How does a protein grip a surface that is partly oily and partly charged? The target, a bacterial NifU family protein, presents helices that mix hydrocarbon side chains with acidic ones. A binder must cover the former while finding partners for any charges it takes out of water.

Target: MGIEILQEQLEGLKPVLDTAGRAISIVRAEGETITFKLVGFCNGCECSGSYKEGLQDLVREHCPEYSIVEFIED

Starting nanobody (VHH): QVQLVESGGGLVQAGGSLRLSCGASGTVDSGSMMGWYRQASGKQRELVASINIYGVTAYADSVKGRFTISRDNAKNTVYLQMNSLKPEDTAVYYCKAIEVTEDDMVVYWGQGTQVTVSS

In silico complex, binder last:
């Protein structure tokens, strides 16, 4: 499966994230690394932890070629 | 807690059809993304089809044109219509849901339902 499926899954989450004032986007996918941007989450606090774990699971399931998952937080 | 329950699996001859259903057994207000995965013996689990809350679908190349995913948001239920089945579609089919809450993003899996396609 590819990054396009992952992107569509992220778009499916947008209504709930928007209601909470949050956004998740893919800002880079190159080599073995995929990078997500997390907007509106707590400042590196526990609020983003389960979202990071969930995103790692999605990458493993849909885009396993990206063995390194990075996050950029606002 | 959310539990996903699959139904509709079984034995079918090649060229036949099956319809899988997956319903949430708990209180789930947001199946933001639901989908079907399958795992054949000795292989990795692979995405078959997914559908978001807007109704936008995605399909694995191997099933495009033959399988159709749909959902009933009021019942929090997802369906997979499988037509023109082939022996290579034989697998355990799993339902998946991603629930997003104020505090968490949680992935749920069903127990799986066997689909066997005989030649």
């Amino acid at each position: 499966m590819g990054i396009e499926i992952l992107q569509e899954q992220l778009e499916g989450l947008k209504p709930v994230l928007d209601t909470a004032g949050r956004a998740i986007s893919i800002v880079r996918a190159e080599g073995e690394t995929i990078t997500f941007k997390l907007v509106g989450f707590c400042n590196g606090c526990e609020c983003s932890g389960s979202y990071k774990e969930g995103l790692q699971d999605l990458v493993r399931e849909h885009c396993p070629e990206y063995s390194i998952v990075e996050f950029i937080e606002d | 807690q959310v539990q996903l329950v699959e139904s509709g699996g079984g034995l079918v001859q090649a060229g036949g059809s099956l319809r899988l259903s997956c319903g949430a057994s708990g209180t789930v207000d947001s199946g933001s993304m639901m989908g079907w995965y399958r795992q054949a013996s000795g292989k990795q689990r692979e995405l078959v089809a997914s559908i978001n809350i807007y109704g936008v679908t995605a399909y694995a190349d191997s099933v495009k044109g033959r399988f159709t995913i749909s959902r009933d948001n009021a019942k929090n239920t997802v369906y997979l219509q499988m037509n023109s089945l082939k022996p290579e579609d034989t697998a355990v089919y799993y339902c998946k849901a991603i629930e997003v809450t104020e505090d968490d993003m949680v992935v749920y899996w069903g127990q799986g339902t066997q689909v066997t396609v005989s030649s």

Nothing here is measured: structures and binding effects alike are computational predictions. Residues are numbered sequentially along each chain, rather than by an antibody scheme. Each variant mutates the working design, the best nanobody so far. The starting one has no reliable modelled pose.

## Position 107

How is binding affected by Val107→His?

Prediction: Positively, and greatly. A defined complex appears, with this CDR3 histidine lying against target Gly54, Asp57 and Leu58 and hydrogen-bonding to the Gly54 backbone and Glu61. Its ring can both pack and make polar bonds, which probably suits this mixed patch better than valine. This becomes the working design.

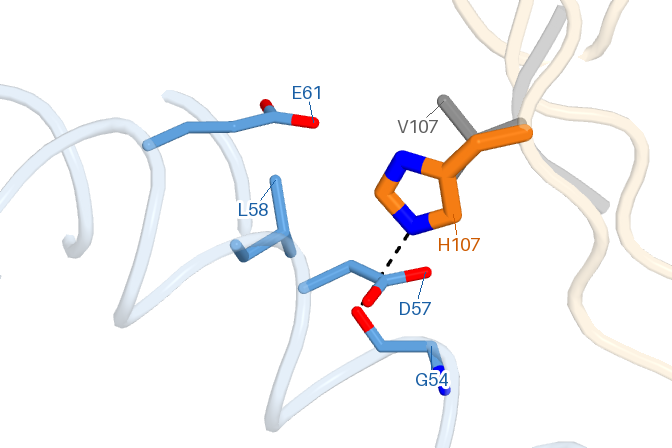
Val107→His beside target Gly54, Asp57, Leu58 and Glu61, with the old side chain gray, the new orange and target residues blue. Here and below, any dashes link polar atoms that lie close in one sampled model; some don't hold up in repeat predictions, and the text doesn't count them.

## Position 58

What's the verdict on Ala58→Tyr?

Prediction: Unfavourable, with weaker binding. In CDR2, alanine grazes target Glu8, whereas tyrosine reaches target Ile5. Despite gains elsewhere, binder Asn52 loses its hydrogen bond to target Gly12 and binder Met33 leaves target Leu13, suggesting that the ring shifts the fit.

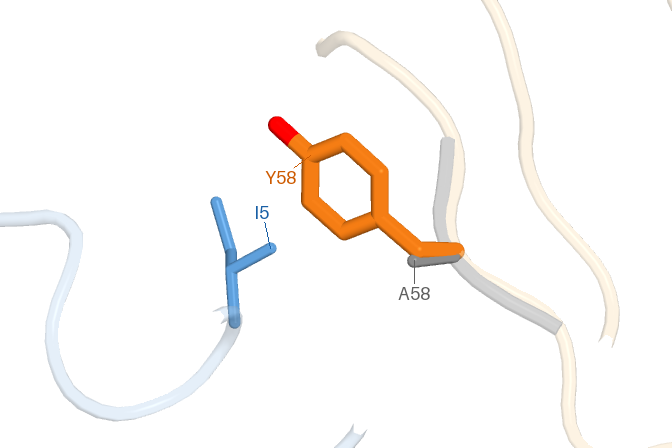
Ala58→Tyr near target Ile5, with the old binder laid onto the new pose.

## Positions 52 and 96

Would you expect Asn52→Trp/Lys96→His to destabilise the complex?

Prediction: Yes, severely, leaving no reliable pose. Asn52 had bonded to the target's Gly12 backbone, and Lys96 had formed a salt bridge with target Glu61. Tryptophan is much bulkier and histidine mostly uncharged, so either could be responsible.

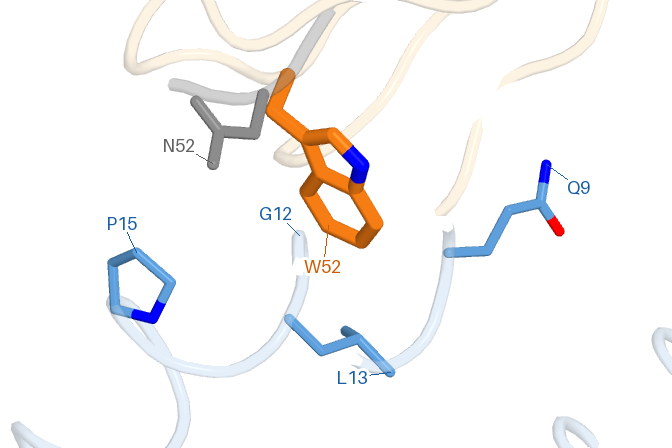
Asn52→Trp near target Gln9, Gly12, Leu13 and Pro15.

## Positions 96 and 100

Is binding better after Lys96→Ile/Val100→Pro, or not?

Prediction: It's far worse, with no dependable pose. Isoleucine cannot pair with target Glu61, and proline may distort CDR3 where valine rested on target Val16 and Tyr51. The two effects cannot be separated.

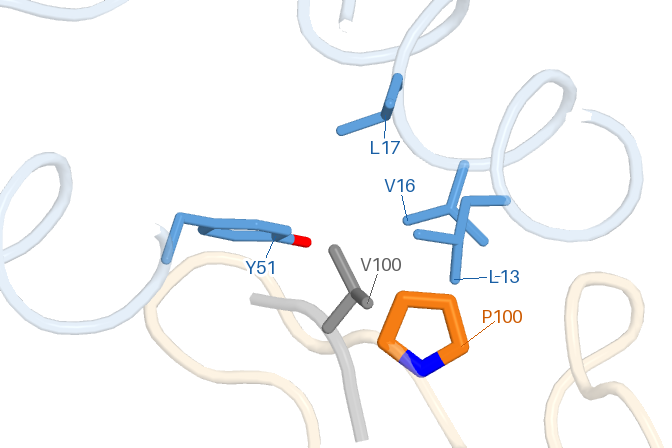
Val100→Pro near target Leu13, Val16, Leu17 and Tyr51.

## Positions 53 and 104

Would one anticipate weaker binding from Ile53→Gly/Asp104→Trp?

Prediction: Yes, weaker binding is anticipated. Glycine gives up a glancing contact with target Val16. Tryptophan only brushes target Ser50 and Tyr51, losing aspartate's hydrogen bond to that serine. Binder Trp109 also leaves target Glu61, and new contacts elsewhere apparently do not compensate.

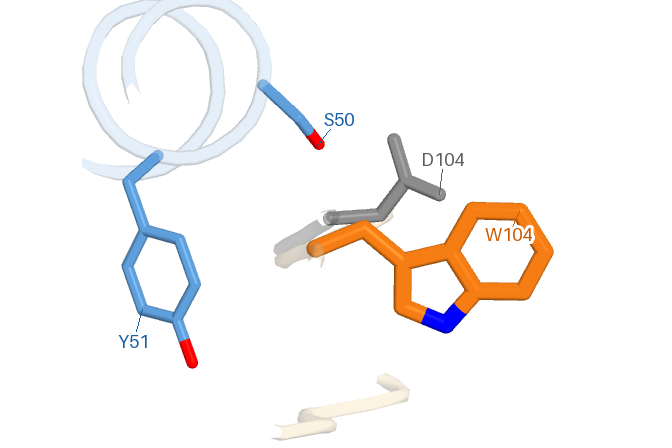
Asp104→Trp beside target Ser50 and Tyr51.

## Position 103

Does Asp103→Lys weaken or strengthen binding?

Prediction: Neither; it's steady. Both side chains merely skim target Cys47, Ser50 and Tyr51, and a faint contact with target Arg22 disappears. Tolerating a charge reversal suggests that this position faces mostly water.

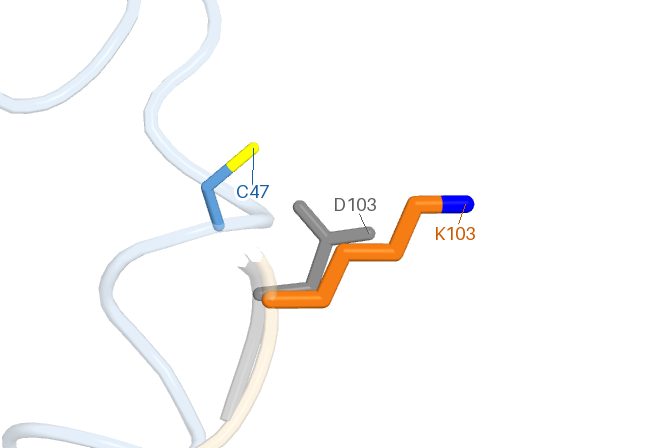
Asp103→Lys near target Cys47.

## Positions 100 and 102

How is binding affected by Val100→Leu/Glu102→Asp?

Prediction: Positively. Leucine keeps valine's contacts with target Val16 and Tyr51 and adds Leu13 and Leu17. Position 102 bonds to target Arg22 through its backbone, as before. Binder Tyr37 gains a hydrogen bond to target Glu61, while binder Met105 loses one to target Ser50. Fuller hydrophobic packing is a plausible cause, though not isolated. Both mutations join the working design.

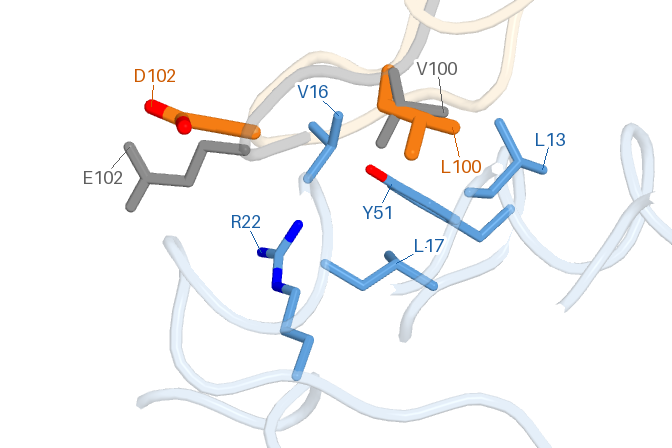
Val100→Leu/Glu102→Asp with target Leu13, Val16, Leu17, Arg22 and Tyr51.

## Position 33

What's the verdict on Met33→Leu?

Prediction: Neutral, with binding essentially unchanged. This CDR1 residue still packs against target Gln9 and Leu13, though no longer Gly12. Either hydrophobic side chain seems adequate.

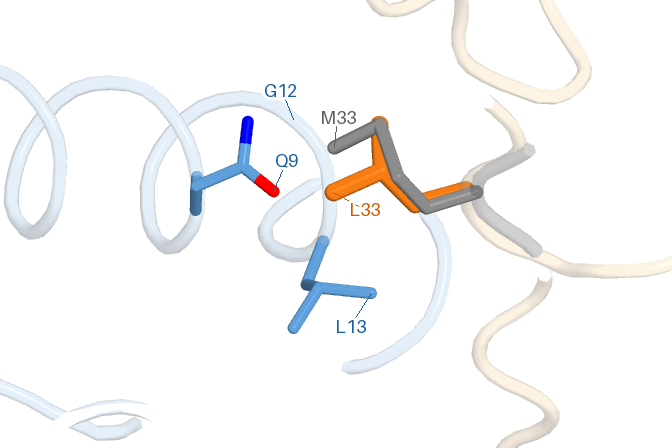
Met33→Leu beside target Gln9, Gly12 and Leu13.

## Position 106

Would you expect Val106→Arg to destabilise the complex?

Prediction: No, stability likely stays the same. Neither residue makes lasting contact with the target. Neighbouring His107 loses its hydrogen bond to target Glu61, so that bond alone appears dispensable.

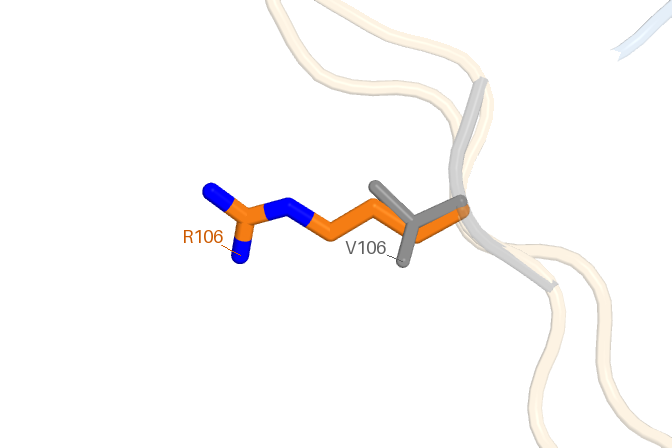
Val106→Arg, with no target residue close enough to draw.

## Position 101

Is binding better after Thr101→Ser, or not?

Prediction: Not better; about the same. The hydrogen bond to target Tyr51 comes from the binder's backbone, which presumably makes threonine's methyl group expendable.

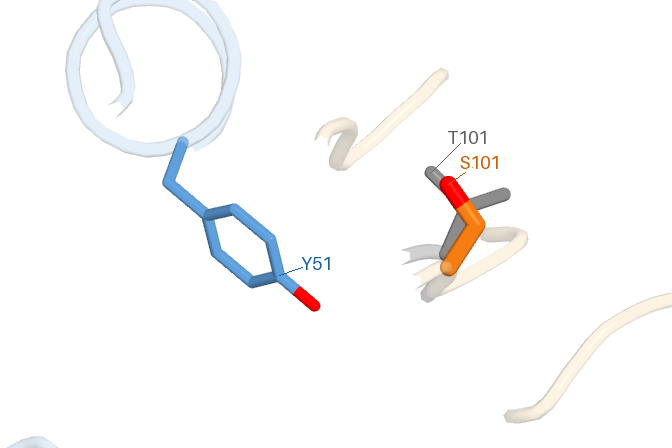
Thr101→Ser beside target Tyr51.

## Positions 102 and 103

Would one anticipate weaker binding from Asp102→Gln/Asp103→Ser?

Prediction: No, comparable binding is anticipated. Glutamine keeps the backbone bond to target Arg22, and serine, like aspartate, only grazes the area around target Tyr51. Neither negative charge seems necessary.

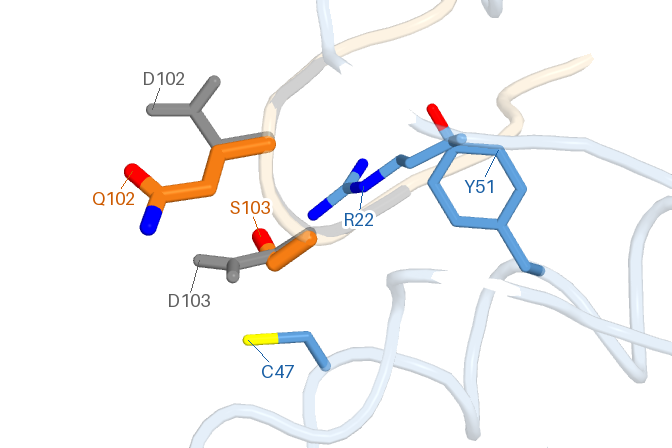
Asp102→Gln/Asp103→Ser near target Arg22, Cys47 and Tyr51.

## Positions 32 and 100

Does Ser32→Pro/Leu100→Trp weaken or strengthen binding?

Prediction: It weakens sharply, and no trustworthy pose remains. Serine had lightly touched target Leu13 and Val16, within the patch that leucine covered. Tryptophan may overfill that space, proline may bend CDR1, or both.

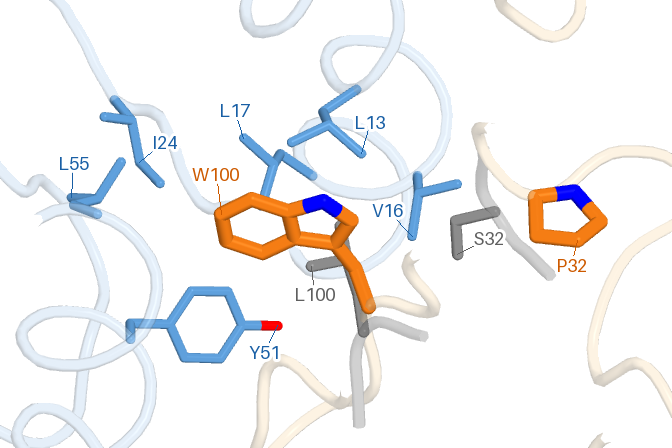
Ser32→Pro/Leu100→Trp near target Leu13, Val16, Leu17 and Tyr51.

## Positions 33 and 101

How is binding affected by Met33→Leu/Thr101→Ser?

Prediction: It isn't, really. As when tried singly, leucine keeps target Gln9 and Leu13, and serine keeps the backbone bond to target Tyr51. Binder Met105 regains its bond to target Ser50, without evident benefit.

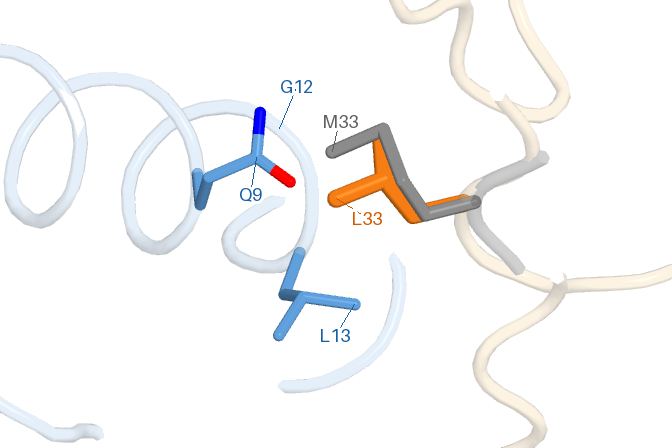
Met33→Leu beside target Gln9, Gly12 and Leu13.

## Positions 32 and 56

What's the verdict on Ser32→Ala/Val56→Arg?

Prediction: Favourable; binding improves. Alanine packs against target Val16, which serine only brushed. Arginine forms a salt bridge with target Glu8, where valine had no stable contact. Binder Ala58 also settles onto that glutamate, and binder Leu47 onto target His62. Either mutation could contribute, and both enter the working design.

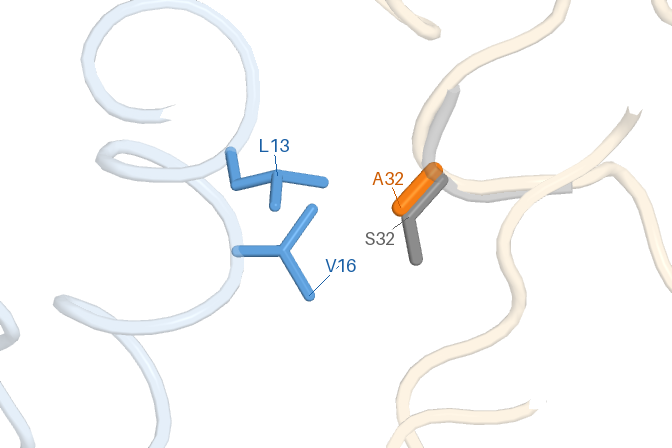
Ser32→Ala beside target Leu13 and Val16.

## Position 52

Would you expect Asn52→Asp to destabilise the complex?

Prediction: Yes, it is likely destabilised. Aspartate still sits against target Gly12 but loses the hydrogen bond to its backbone, probably because it lacks asparagine's NH₂ donor. Other losses include binder Arg56's salt bridge with target Glu8.

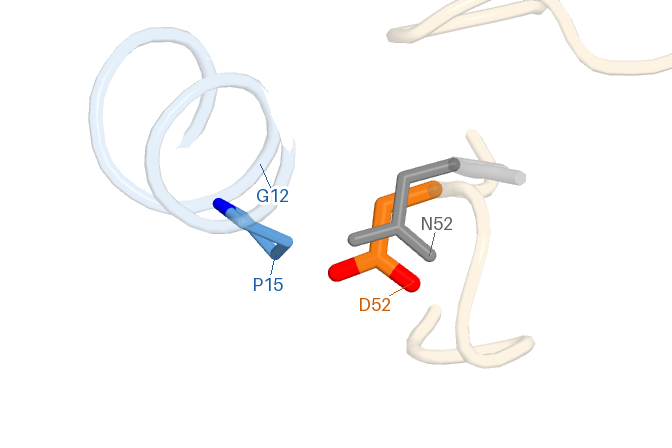
Asn52→Asp near target Gly12 and Pro15.

## Positions 58 and 96

Is binding better after Ala58→Asn/Lys96→Trp, or not?

Prediction: It's much worse. Asparagine retains alanine's contact with target Glu8, but tryptophan trades the salt bridge with target Glu61 for packing on target Gln9. Binder Arg45 takes up Glu61, while binder Tyr37 and Ser50 lose hydrogen bonds. All three Lys96 replacements fare badly, implicating the lysine, although each comes with a second mutation.

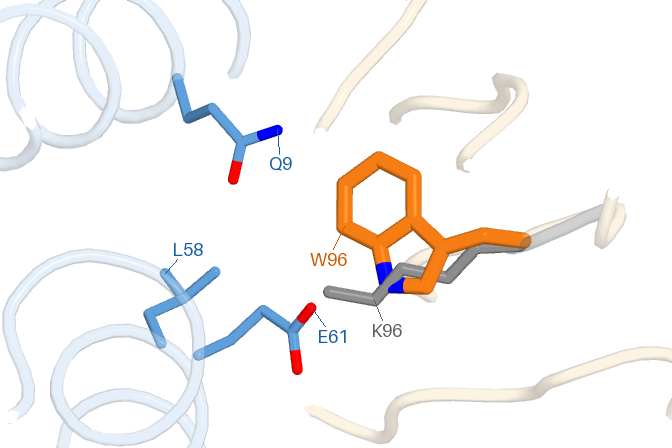
Lys96→Trp near target Gln9, Leu58 and Glu61.

## Positions 103 and 107

Would one anticipate weaker binding from Asp103→Leu/His107→Tyr?

Prediction: Yes, far weaker. Leucine remains peripheral, as aspartate was. Tyrosine preserves histidine's contacts except the hydrogen bond to target Glu61. Binder Tyr37 also loses its bond to Glu61, and binder Met105 leaves target Leu55. Position 103 has been tolerant, so the larger ring at 107 is the likelier cause, perhaps by disturbing its neighbours.

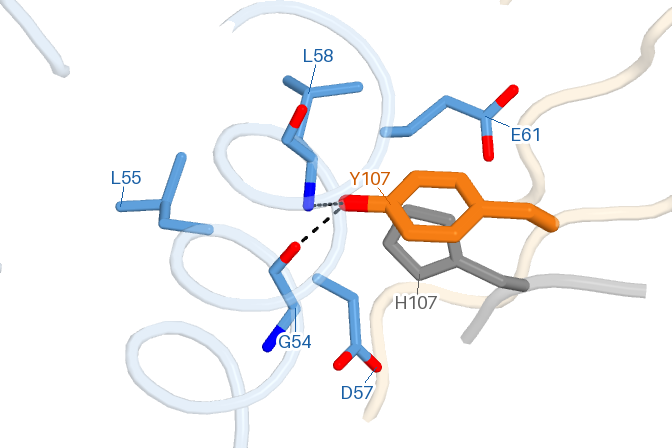
His107→Tyr with target Gly54, Leu55, Asp57, Leu58 and Glu61.

## Positions 32 and 56 again

Does Ala32→Tyr/Arg56→Lys weaken or strengthen binding?

Prediction: It weakens markedly. Tyrosine still contacts target Val16 but may crowd it. Lysine, though positive, only grazes target Glu11, and both the salt bridge and binder Ala58's packing on target Glu8 disappear. The blame cannot be apportioned.

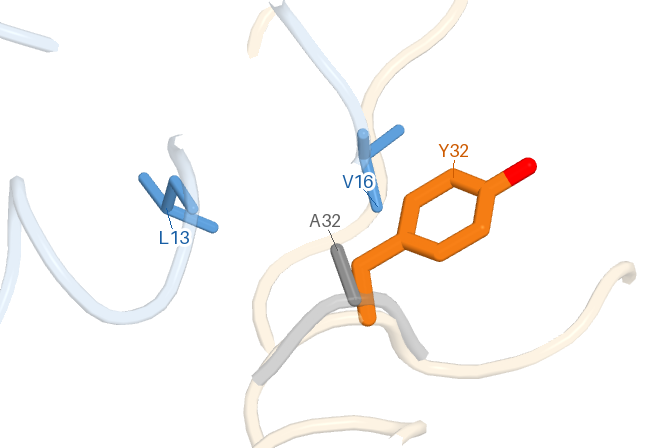
Ala32→Tyr beside target Leu13 and Val16.

## What this target wants

The best design carries Ser32→Ala/Val56→Arg/Val100→Leu/Glu102→Asp/Val107→His. It has a confidently modelled interface and is predicted to bind far better than the starting nanobody.

Final sequence: QVQLVESGGGLVQAGGSLRLSCGASGTVDSGAMMGWYRQASGKQRELVASINIYGRTAYADSVKGRFTISRDNAKNTVYLQMNSLKPEDTAVYYCKAIELTDDDMVHYWGQGTQVTVSS

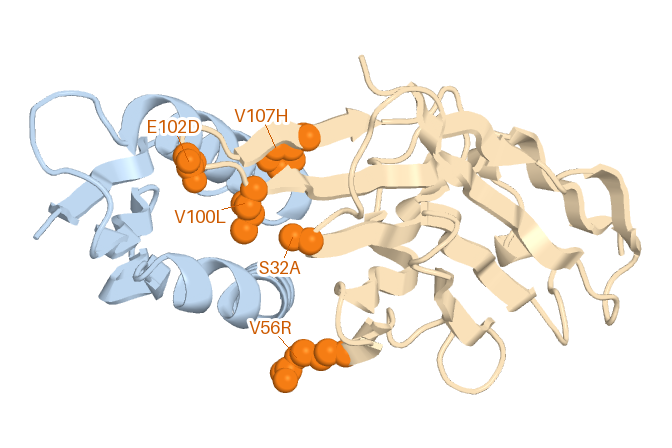
The final complex, with the target pale blue, the binder pale orange and side chains that differ from the start as orange spheres.

The predictions favour modestly sized hydrophobic side chains over the target's Leu13, Val16, Leu17 and Tyr51: leucine at binder position 100, alanine at 32, and methionine or leucine at 33. They favour positive partners for the target's glutamates, with Lys96 facing Glu61 and Arg56 facing Glu8. Binder His107 and Asn52 supply hydrogen bonds to the backbone at target Gly54 and Gly12, and binder Asp104 to target Ser50.

Binder positions 101, 102, 103 and 106 appear permissive, since they engage through the backbone or hardly at all. The predictions discourage replacing Lys96, removing the donor at 52 and placing tyrosine at 58. On the evidence of paired mutations, they also discourage proline at 32 or 100 and larger aromatic rings at 32, 100, 104 or 107.